The target is a dATP/dGTP diphosphohydrolase N-terminal domain-containing protein from Bertelyvirus.

Target sequence: MTDHPLVIRRDAIKKLHVAVAALTGWGRQSYHLGANALRIALERAMSTEDDGKWRYEALGFVEGTRQALEGMSDTYCDIPCDPLYAALSHARDLLRWEQPKHYDAVMTDIAPTVKALEDLARG

Starting minibinder: MIIKKSLEFLKKFFGDSLKSFLKFAKEKGIKVDKEDIKSFLDLFKELIKDFLKFIKEEIKKKK

This is the structural model for those sequences.
């Protein structure tokens, strides 16, 4: 049951979304258009079907963000982009997923990135 | 200033994100029609709406 691809992807994306959303809240000292783009993409992805068009819309948003941040290097954001880039890479892999992993393997894989984003949100 | 950097991000982002959407849909054999493009553009509009909201709040802080 926990190894159903839709459940694994949904739960992993939700973990990333919670962490990214905490980083993009109003009242923060810095604004991150790339982080907001990722948040929006993850929101679309959380309600998508396994082969639904919204999954590939979200994937396009994620990959476009990833490529735009890579092209801008370290000069775009007021905070380090490394955790955000890692989150974008995980989201890309989850949304493009062709070879499902087990639930625990996926959750372990993203955990350091989720922690890094949570630490950034706290300051 | 973050506004200039954000505009440069948006320029690169829009083209790359649409291109990637169409590429991944094609890889999966999914046909993309006009309504699908509109749905994708709604995501972009949401991003712009949030950005404009941020800009409005920044202007208020200077008053």
């Amino acid at each position: 049951m926990t190894d159903h691809p839709l459940v694994i992807r949904r739960d992993a994306i939700k973990k990333l979304h919670v962490a990214v959303a905490a980083l993009t809240g109003w009242g923060r000292q810095s604004y991150h258009l790339g982080a907001n783009a990722l948040r929006i993409a993850l929101e679309r992805a959380m309600s998508t079907e396994d082969d639904g068009k919204w999954r590939y819309e979200a994937l396009g948003f994620v990959e476009g963000t990833r490529q735009a941040l890579e092209g801008m290097s370290d000069t775009y954001c007021d905070i380090p982009c490394d955790p955000l880039y890692a989150a974008l890479s995980h989201a890309r892999d989850l949304l493009r997923w062709e070879q499902p992993k087990h639930y625990d393997a996926v959750m372990t894989d993203i955990a350091p990135t989720v922690k890094a984003l949570e630490d950034l949100a706290r300051g | 200033m973050i506004i200039k950097k954000s505009l440069e991000f948006l320029k690169k982002f829009f083209g790359d994100s649409l291109k990637s959407f169409l590429k991944f849909a094609k890889e999966k054999g999914i046909k993309v029609d006009k309504e699908d493009i509109k749905s994708f553009l709604d995501l972009f509009k949401e991003l712009i709406k949030d950005f404009l909201k941020f800009i409005k709040e920044e202007i208020k802080k200077k008053k």

All structures and binding outcomes here are computed predictions, not laboratory measurements.

## Design 1

Q: Binder Ser17 grazes target Gly60, Phe61 and Gly64, while Phe54 rests on target Tyr31. What comes of swapping Ser17 to Asn and Phe54 to Ile?

A: The design underperforms the start in silico. Asn17 hydrogen-bonds to target Thr65, but Ile54 leaves Tyr31. Losing the aromatic contact may outweigh the new bond.

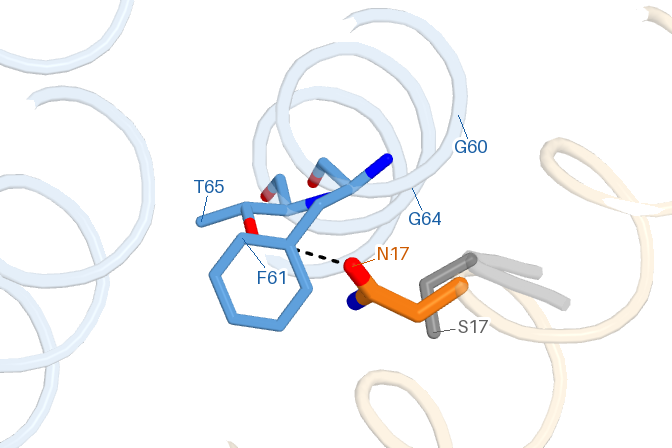
Ser17 to Asn near target Phe61 and Thr65, with the old side chain gray, the new orange and target residues blue. Dashes in these pictures mark polar contacts in a single prediction; only those that persist from model to model count as bonds in the text.

## Design 2

Q: Binder Leu10 touches target Leu33, Phe21 meets target Tyr56 and Glu57, and Glu27 forms a salt bridge with target Arg96. How do Leu10 to Phe, Phe21 to Trp and Glu27 to Pro fare?

A: Predicted affinity decreases sharply. Both larger side chains keep their partners, but the salt bridge disappears, and proline probably disturbs the binder's first helix.

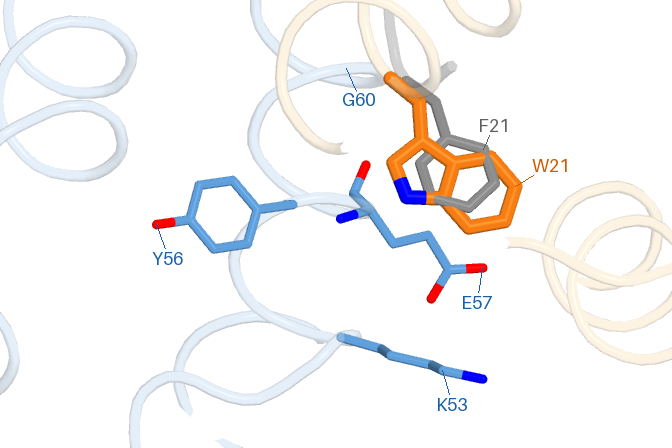
Phe21 to Trp beside target Tyr56 and Glu57.

## Design 3

Q: Binder Glu8 brushes target Met72, Phe24 lies against target Leu59, Glu63 and Arg96, and Phe40 against target Glu57 and Phe61. What about Glu8 to Pro, Phe24 to Glu and Phe40 to Glu?

A: These swaps are predicted to be very damaging. No reliable pose emerges, so the contacts are unknown. A proline within a helix and charges replacing two interface rings are plausible causes.

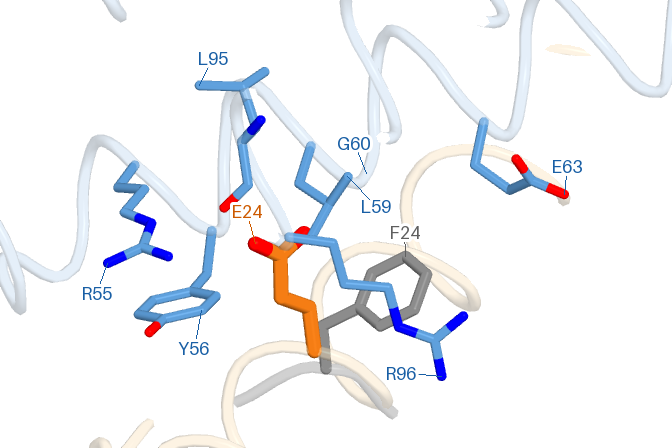
Phe24 to Glu, overlaid on the incumbent's pose, near target Leu59, Glu63 and Arg96.

## Design 4

Q: Ile30, in the binder's loop, touches target Lys53 and Tyr56. Binder Phe40 meets target Glu57 and Phe61, and binder Phe44 skims the latter. What follows from Ile30 to Ala, Phe40 to Leu and Phe44 to Ile?

A: They are expected to hurt considerably. Ile44 settles against Phe61, but Ala30 loses Lys53 and Leu40 hardly reaches its partners, suggesting that the smaller side chains leave gaps.

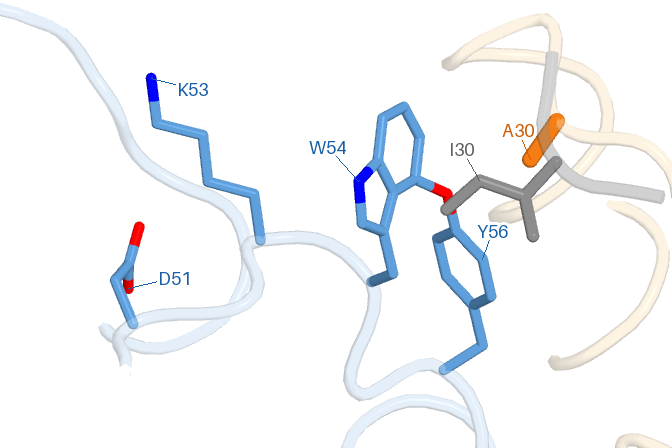
Ile30 to Ala beside target Lys53 and Tyr56.

## Design 5

Q: Binder Ile2 contacts target Tyr31, and Phe21 contacts target Tyr56 and Glu57. What do Ile2 to Asn and Phe21 to Leu do?

A: The pair is predicted to destabilize the complex greatly. Asn2 finds no lasting partner. Leu21 keeps both neighbours, though it may fit them less well than a flat ring does.

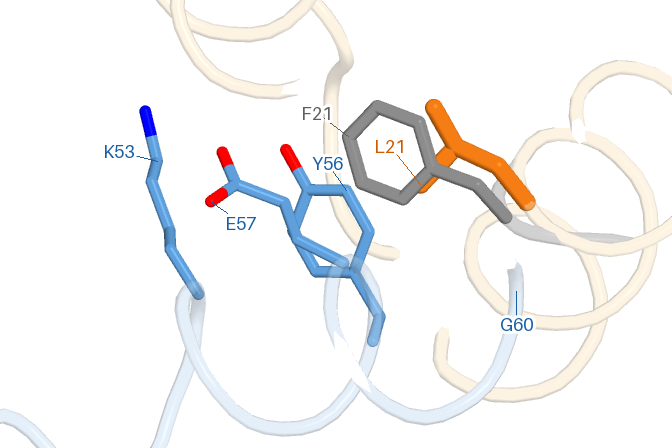
Phe21 to Leu next to target Tyr56 and Glu57.

## Design 6

Q: Binder Phe9 nestles among target Leu33, Gly34, Thr65, Ala68, Leu69, Met72 and Tyr76, with binder Leu10 also on Leu33. How do Phe9 to Tyr and Leu10 to Lys compare?

A: Predicted affinity decreases steeply. Tyr9 retains only Met72, and Lys10 makes no steady contact. This largely nonpolar patch seems ill suited to a hydroxyl, a charge or both.

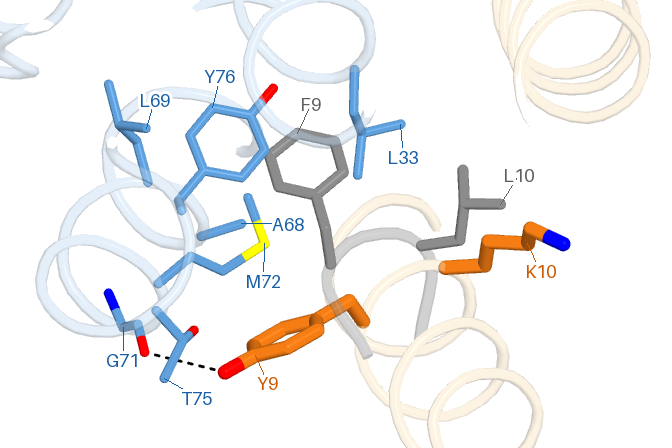
Phe9 to Tyr and Leu10 to Lys near target Leu33, Leu69 and Met72.

## Design 7

Q: Binder Lys12 touches target Ala68, Glu27 pairs with target Arg96, and Leu43 sits among target Ile40, Arg44, Glu57 and Phe61. What happens with Lys12 to Arg, Glu27 to Arg and Leu43 to Gly?

A: The design badly underperforms in silico, and its placement is too uncertain to assign contacts. Arg27 might repel Arg96, while glycine removes a packing side chain and may loosen the second helix.

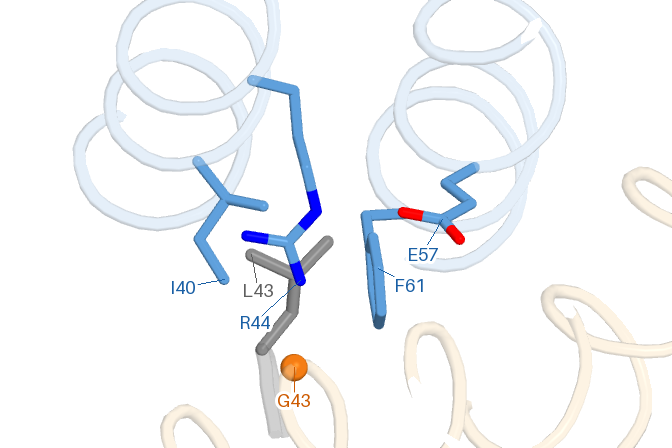
Leu43 to Gly with target Ile40, Arg44, Glu57 and Phe61.

## Design 8

Q: Binder Leu43 fills that same site, and Phe24 covers target Leu59, Glu63 and Arg96. What is the effect of Phe24 to Gly and Leu43 to Ala?

A: The swaps are expected to hurt. Gly24 only skims target Tyr56, Ala43 keeps just target Phe61, and the bridge to Arg96 goes. Small gains elsewhere apparently cannot replace the lost packing.

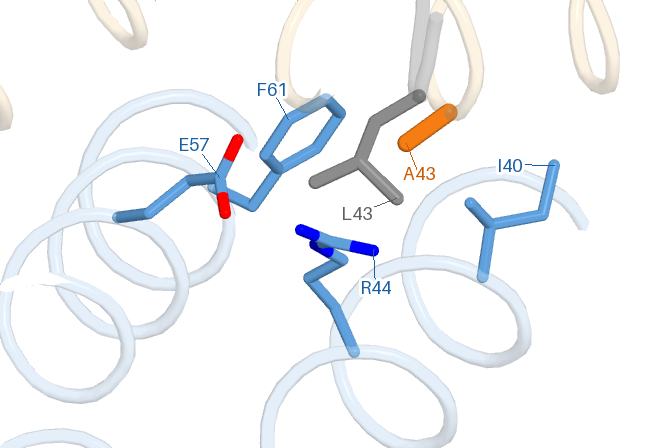
Leu43 to Ala amid target Ile40, Arg44, Glu57 and Phe61.

## Design 9

Q: Binder Glu8 grazes target Met72, Phe13 meets target Ala37, Phe61, Gly64 and Thr65, and Phe24 covers target Leu59, Glu63 and Arg96. What about Glu8 to Lys, Phe13 to Leu and Phe24 to Tyr?

A: This design outperforms the start in silico and becomes the incumbent, carrying all three swaps forward. Lys8 rests on Met72, Leu13 keeps Phe61 and Thr65, and Tyr24 preserves the ring's contacts. Lysine's long hydrocarbon stem may suit methionine, but no swap can be credited alone.

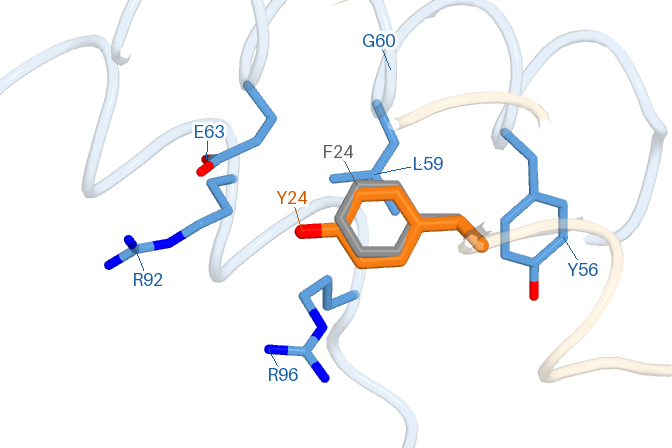
Phe24 to Tyr against target Leu59, Glu63 and Arg96.

## Design 10

Q: Binder Phe21 touches target Tyr56 and Glu57, while Glu46 lies on target Ile40, near the like charge of target Glu43. How do Phe21 to Ala and Glu46 to Ile fare?

A: They are predicted to be severely damaging. Ile46 keeps Ile40, but Ala21 loses Glu57, and binder Phe51 lets go of target Tyr31. Lost packing probably outweighs any relief from repulsion.

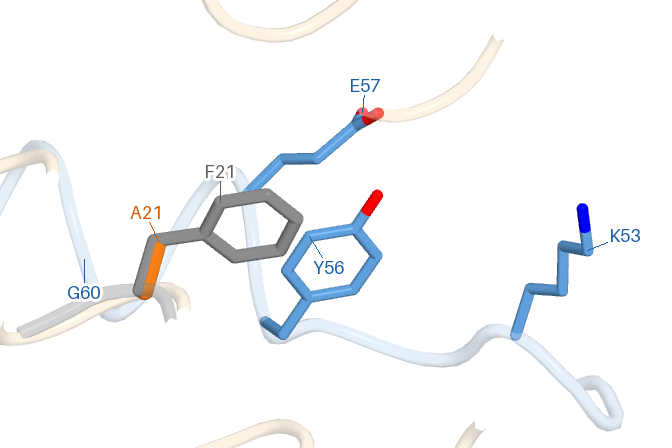
Phe21 to Ala beside target Tyr56 and Glu57.

## Design 11

Q: In the incumbent, Asp16 lies against target Gly64 and Gln67, and Ser17 against target Phe61. What follows from Asp16 to Val and Ser17 to Gly?

A: Predicted affinity increases, and both swaps join the incumbent. Val16 adds target Glu63 to the old contacts, Gly17 only brushes the surface, and binder Leu13 gains Gly64. A nonpolar side chain beside a minimal residue may let the helices fit more snugly.

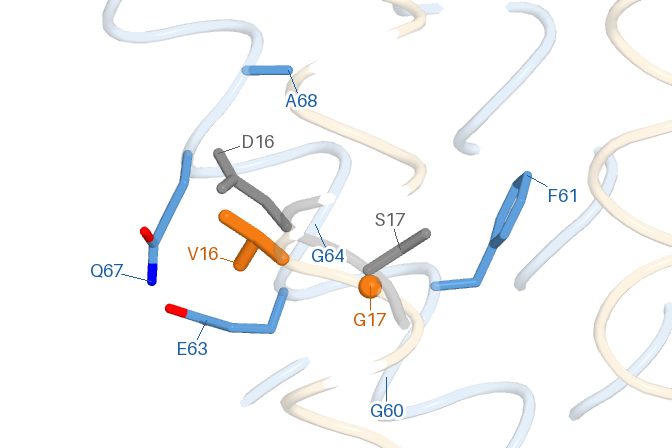
Asp16 to Val and Ser17 to Gly along target Phe61, Glu63, Gly64 and Gln67.

## Design 12

Q: Binder Leu10 contacts target Leu33, and Leu13 contacts target Phe61, Gly64 and Thr65. What do Leu10 to Glu and Leu13 to Phe bring?

A: They are predicted to destabilize the complex strongly. Phe13 holds the same partners, whereas Glu10 has no steady one, and hydrogen bonds to target Ser73 and Tyr76 vanish. A charge facing Leu33 is the likelier cause.

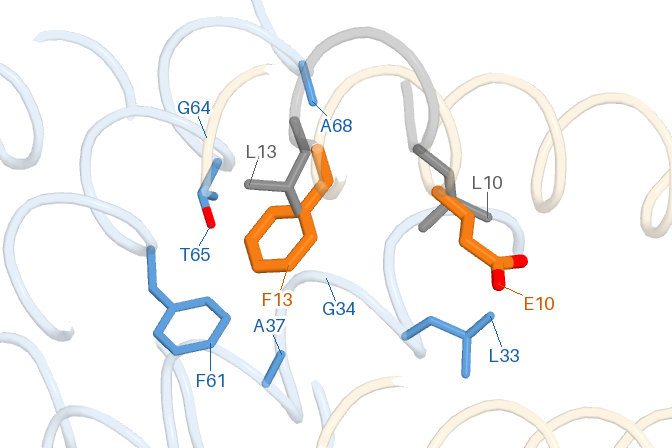
Leu13 to Phe and Leu10 to Glu near target Leu33, Phe61 and Thr65.

## Design 13

Q: Binder Ser6 hydrogen-bonds to target Tyr76, Phe21 meets target Tyr56 and Glu57, and Tyr24 now covers target Tyr56, Leu59 and Gly60. What about Ser6 to Tyr, Phe21 to Ile and Tyr24 to Phe?

A: In silico, this underperforms the incumbent by a wide margin. Tyr6 bonds to target Tyr31's backbone and touches target Leu33 and Tyr76, Ile21 keeps its partners, and Phe24 loses Gly60. A salt bridge to target Glu98 also goes, but the contacts single out no cause.

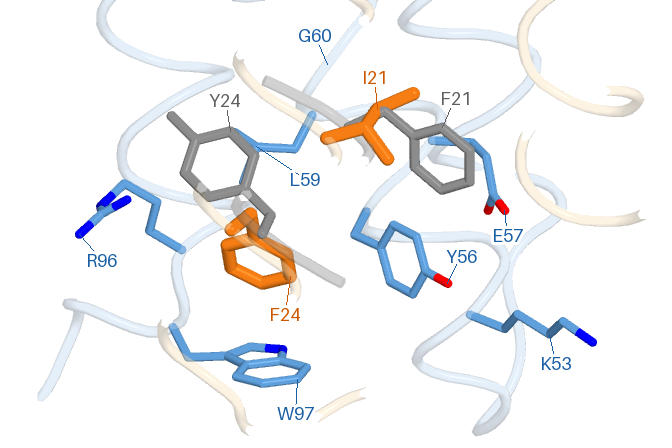
Tyr24 to Phe and Phe21 to Ile by target Tyr56, Glu57 and Leu59.

## Design 14

Q: Binder Leu43 touches target Ile40, Arg44 and Phe61. Binder Phe44 also meets Phe61, and Glu46 rests on Ile40 while pairing with target Arg39. How do Leu43 to Asp, Phe44 to Val and Glu46 to Leu compare?

A: Predicted affinity decreases. Asp43 forms a salt bridge with Arg44 but sits near target Glu57, while Val44 and Leu46 scarcely reach the target. Repulsion and lost contacts may outweigh the new bridge.

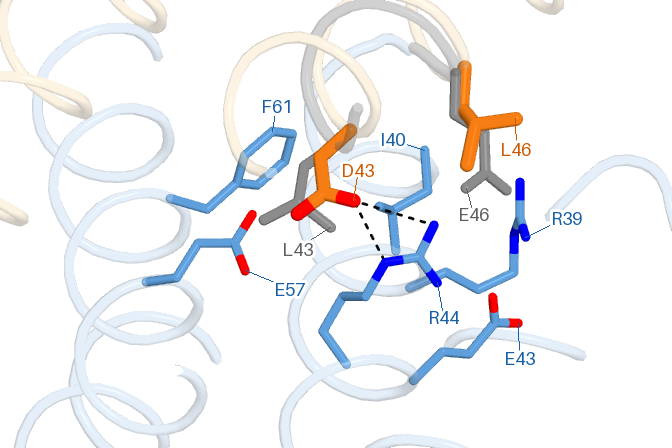
Leu43 to Asp and Glu46 to Leu near target Arg39, Ile40, Arg44 and Glu57.

## Design 15

Q: Binder Gly17 skims target Gly60, Phe61 and Gly64, Ser39 hydrogen-bonds to target Arg44 and Glu57, and Glu46 pairs with target Arg39. What comes of Gly17 to Tyr, Ser39 to Lys and Glu46 to Met?

A: The combination is expected to hurt greatly. The new residues touch target Phe61, Trp54 and Ile40, respectively, but those polar links disappear. Tyrosine may also be too bulky for this close approach.

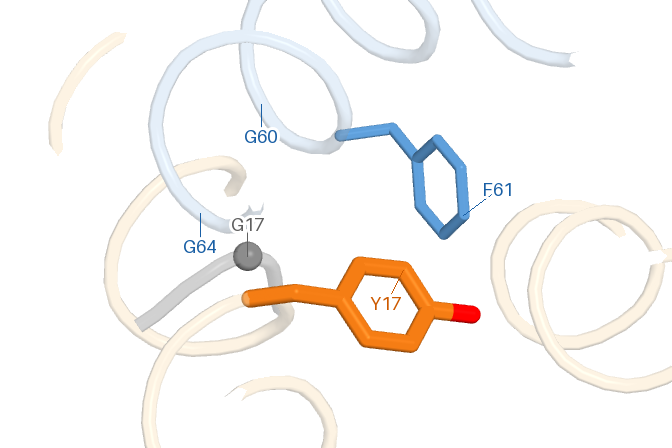
Gly17 to Tyr opposite target Gly60, Phe61 and Gly64.

## Design 16

Q: Binder Lys5 touches target Met72 and hydrogen-bonds to target Ser73 and Thr75. Binder Lys12 meets target Gln67 and Ala68, and Leu13 meets target Phe61, Gly64 and Thr65. What do Lys5 to Arg, Lys12 to Gln and Leu13 to Met do?

A: They are predicted to be damaging. Gln12 bonds to Gln67's backbone and Met13 keeps its neighbours, but Arg5 loses lysine's hydrogen bonds, which may explain the decline.

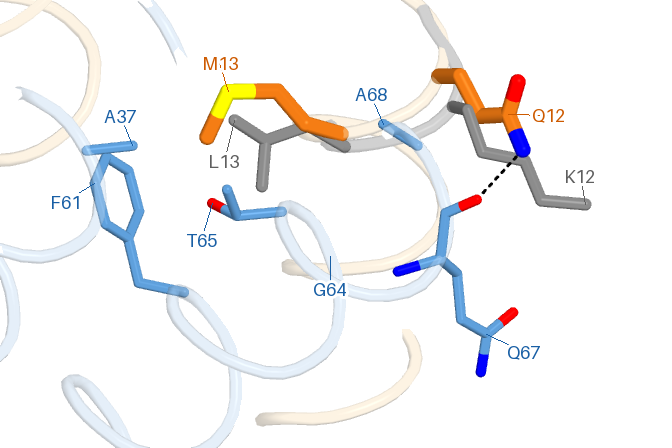
Leu13 to Met and Lys12 to Gln beside target Phe61, Thr65, Gln67 and Ala68.

## Design 17

Q: Binder Leu43 lies on target Ile40, Arg44 and Phe61, and Leu47 among target Leu33, Asn36, Ala37, Ile40 and Phe61. What happens with Leu43 to Lys and Leu47 to Phe?

A: Predicted affinity decreases markedly. Lys43 gains a salt bridge to target Glu57 but leaves Ile40, and Phe47 retains only Ala37 and Ile40. Leucine's shape seems to fit this surface better.

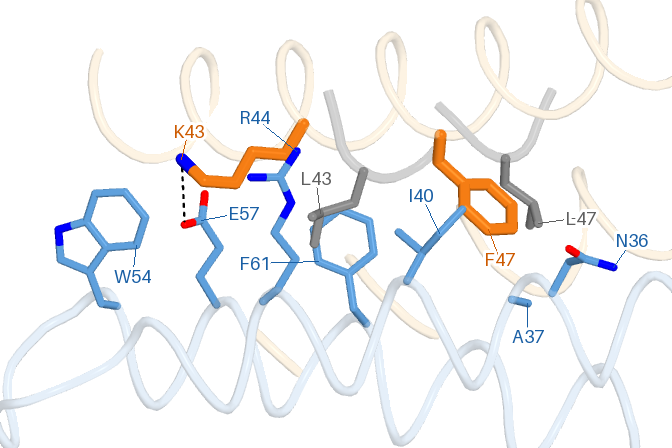
Leu47 to Phe and Leu43 to Lys near target Ala37, Ile40, Glu57 and Phe61.

## What this target wants

Design 11 is the overall best and far outperforms the start in silico. It carries Glu8 to Lys, Phe13 to Leu, Asp16 to Val, Ser17 to Gly and Phe24 to Tyr.

Final sequence: MIIKKSLKFLKKLFGVGLKSFLKYAKEKGIKVDKEDIKSFLDLFKELIKDFLKFIKEEIKKKK

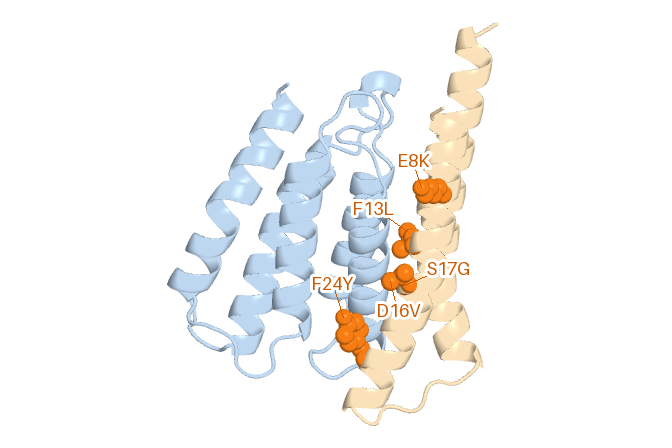
The final complex, with the target pale blue, the binder pale orange and side chains that differ from the start as orange spheres.

Because the swaps come in groups, preferences at single positions are inferences. On the binder's first helix, the predictions favor Phe9 and Leu10 against the nonpolar patch around target Leu33, and the rings of Phe21 and Tyr24 beside target Tyr56. Between them, they favor aliphatic Leu13 and Val16 with a tiny residue at 17, facing the target helix around Gly64. On the second helix, they favor binder Phe40, Leu43 and Leu47 around target Phe61.

The predictions also favor keeping the polar links: binder Lys5 and Ser6 with target Ser73 and Tyr76, binder Ser39 with target Arg44 and Glu57, and binder Glu46 with target Arg39. They disfavor prolines in the binder's helices, charges at 10 or 43, any tested replacement of Phe21, and trading broad packing for an isolated hydrogen bond or salt bridge.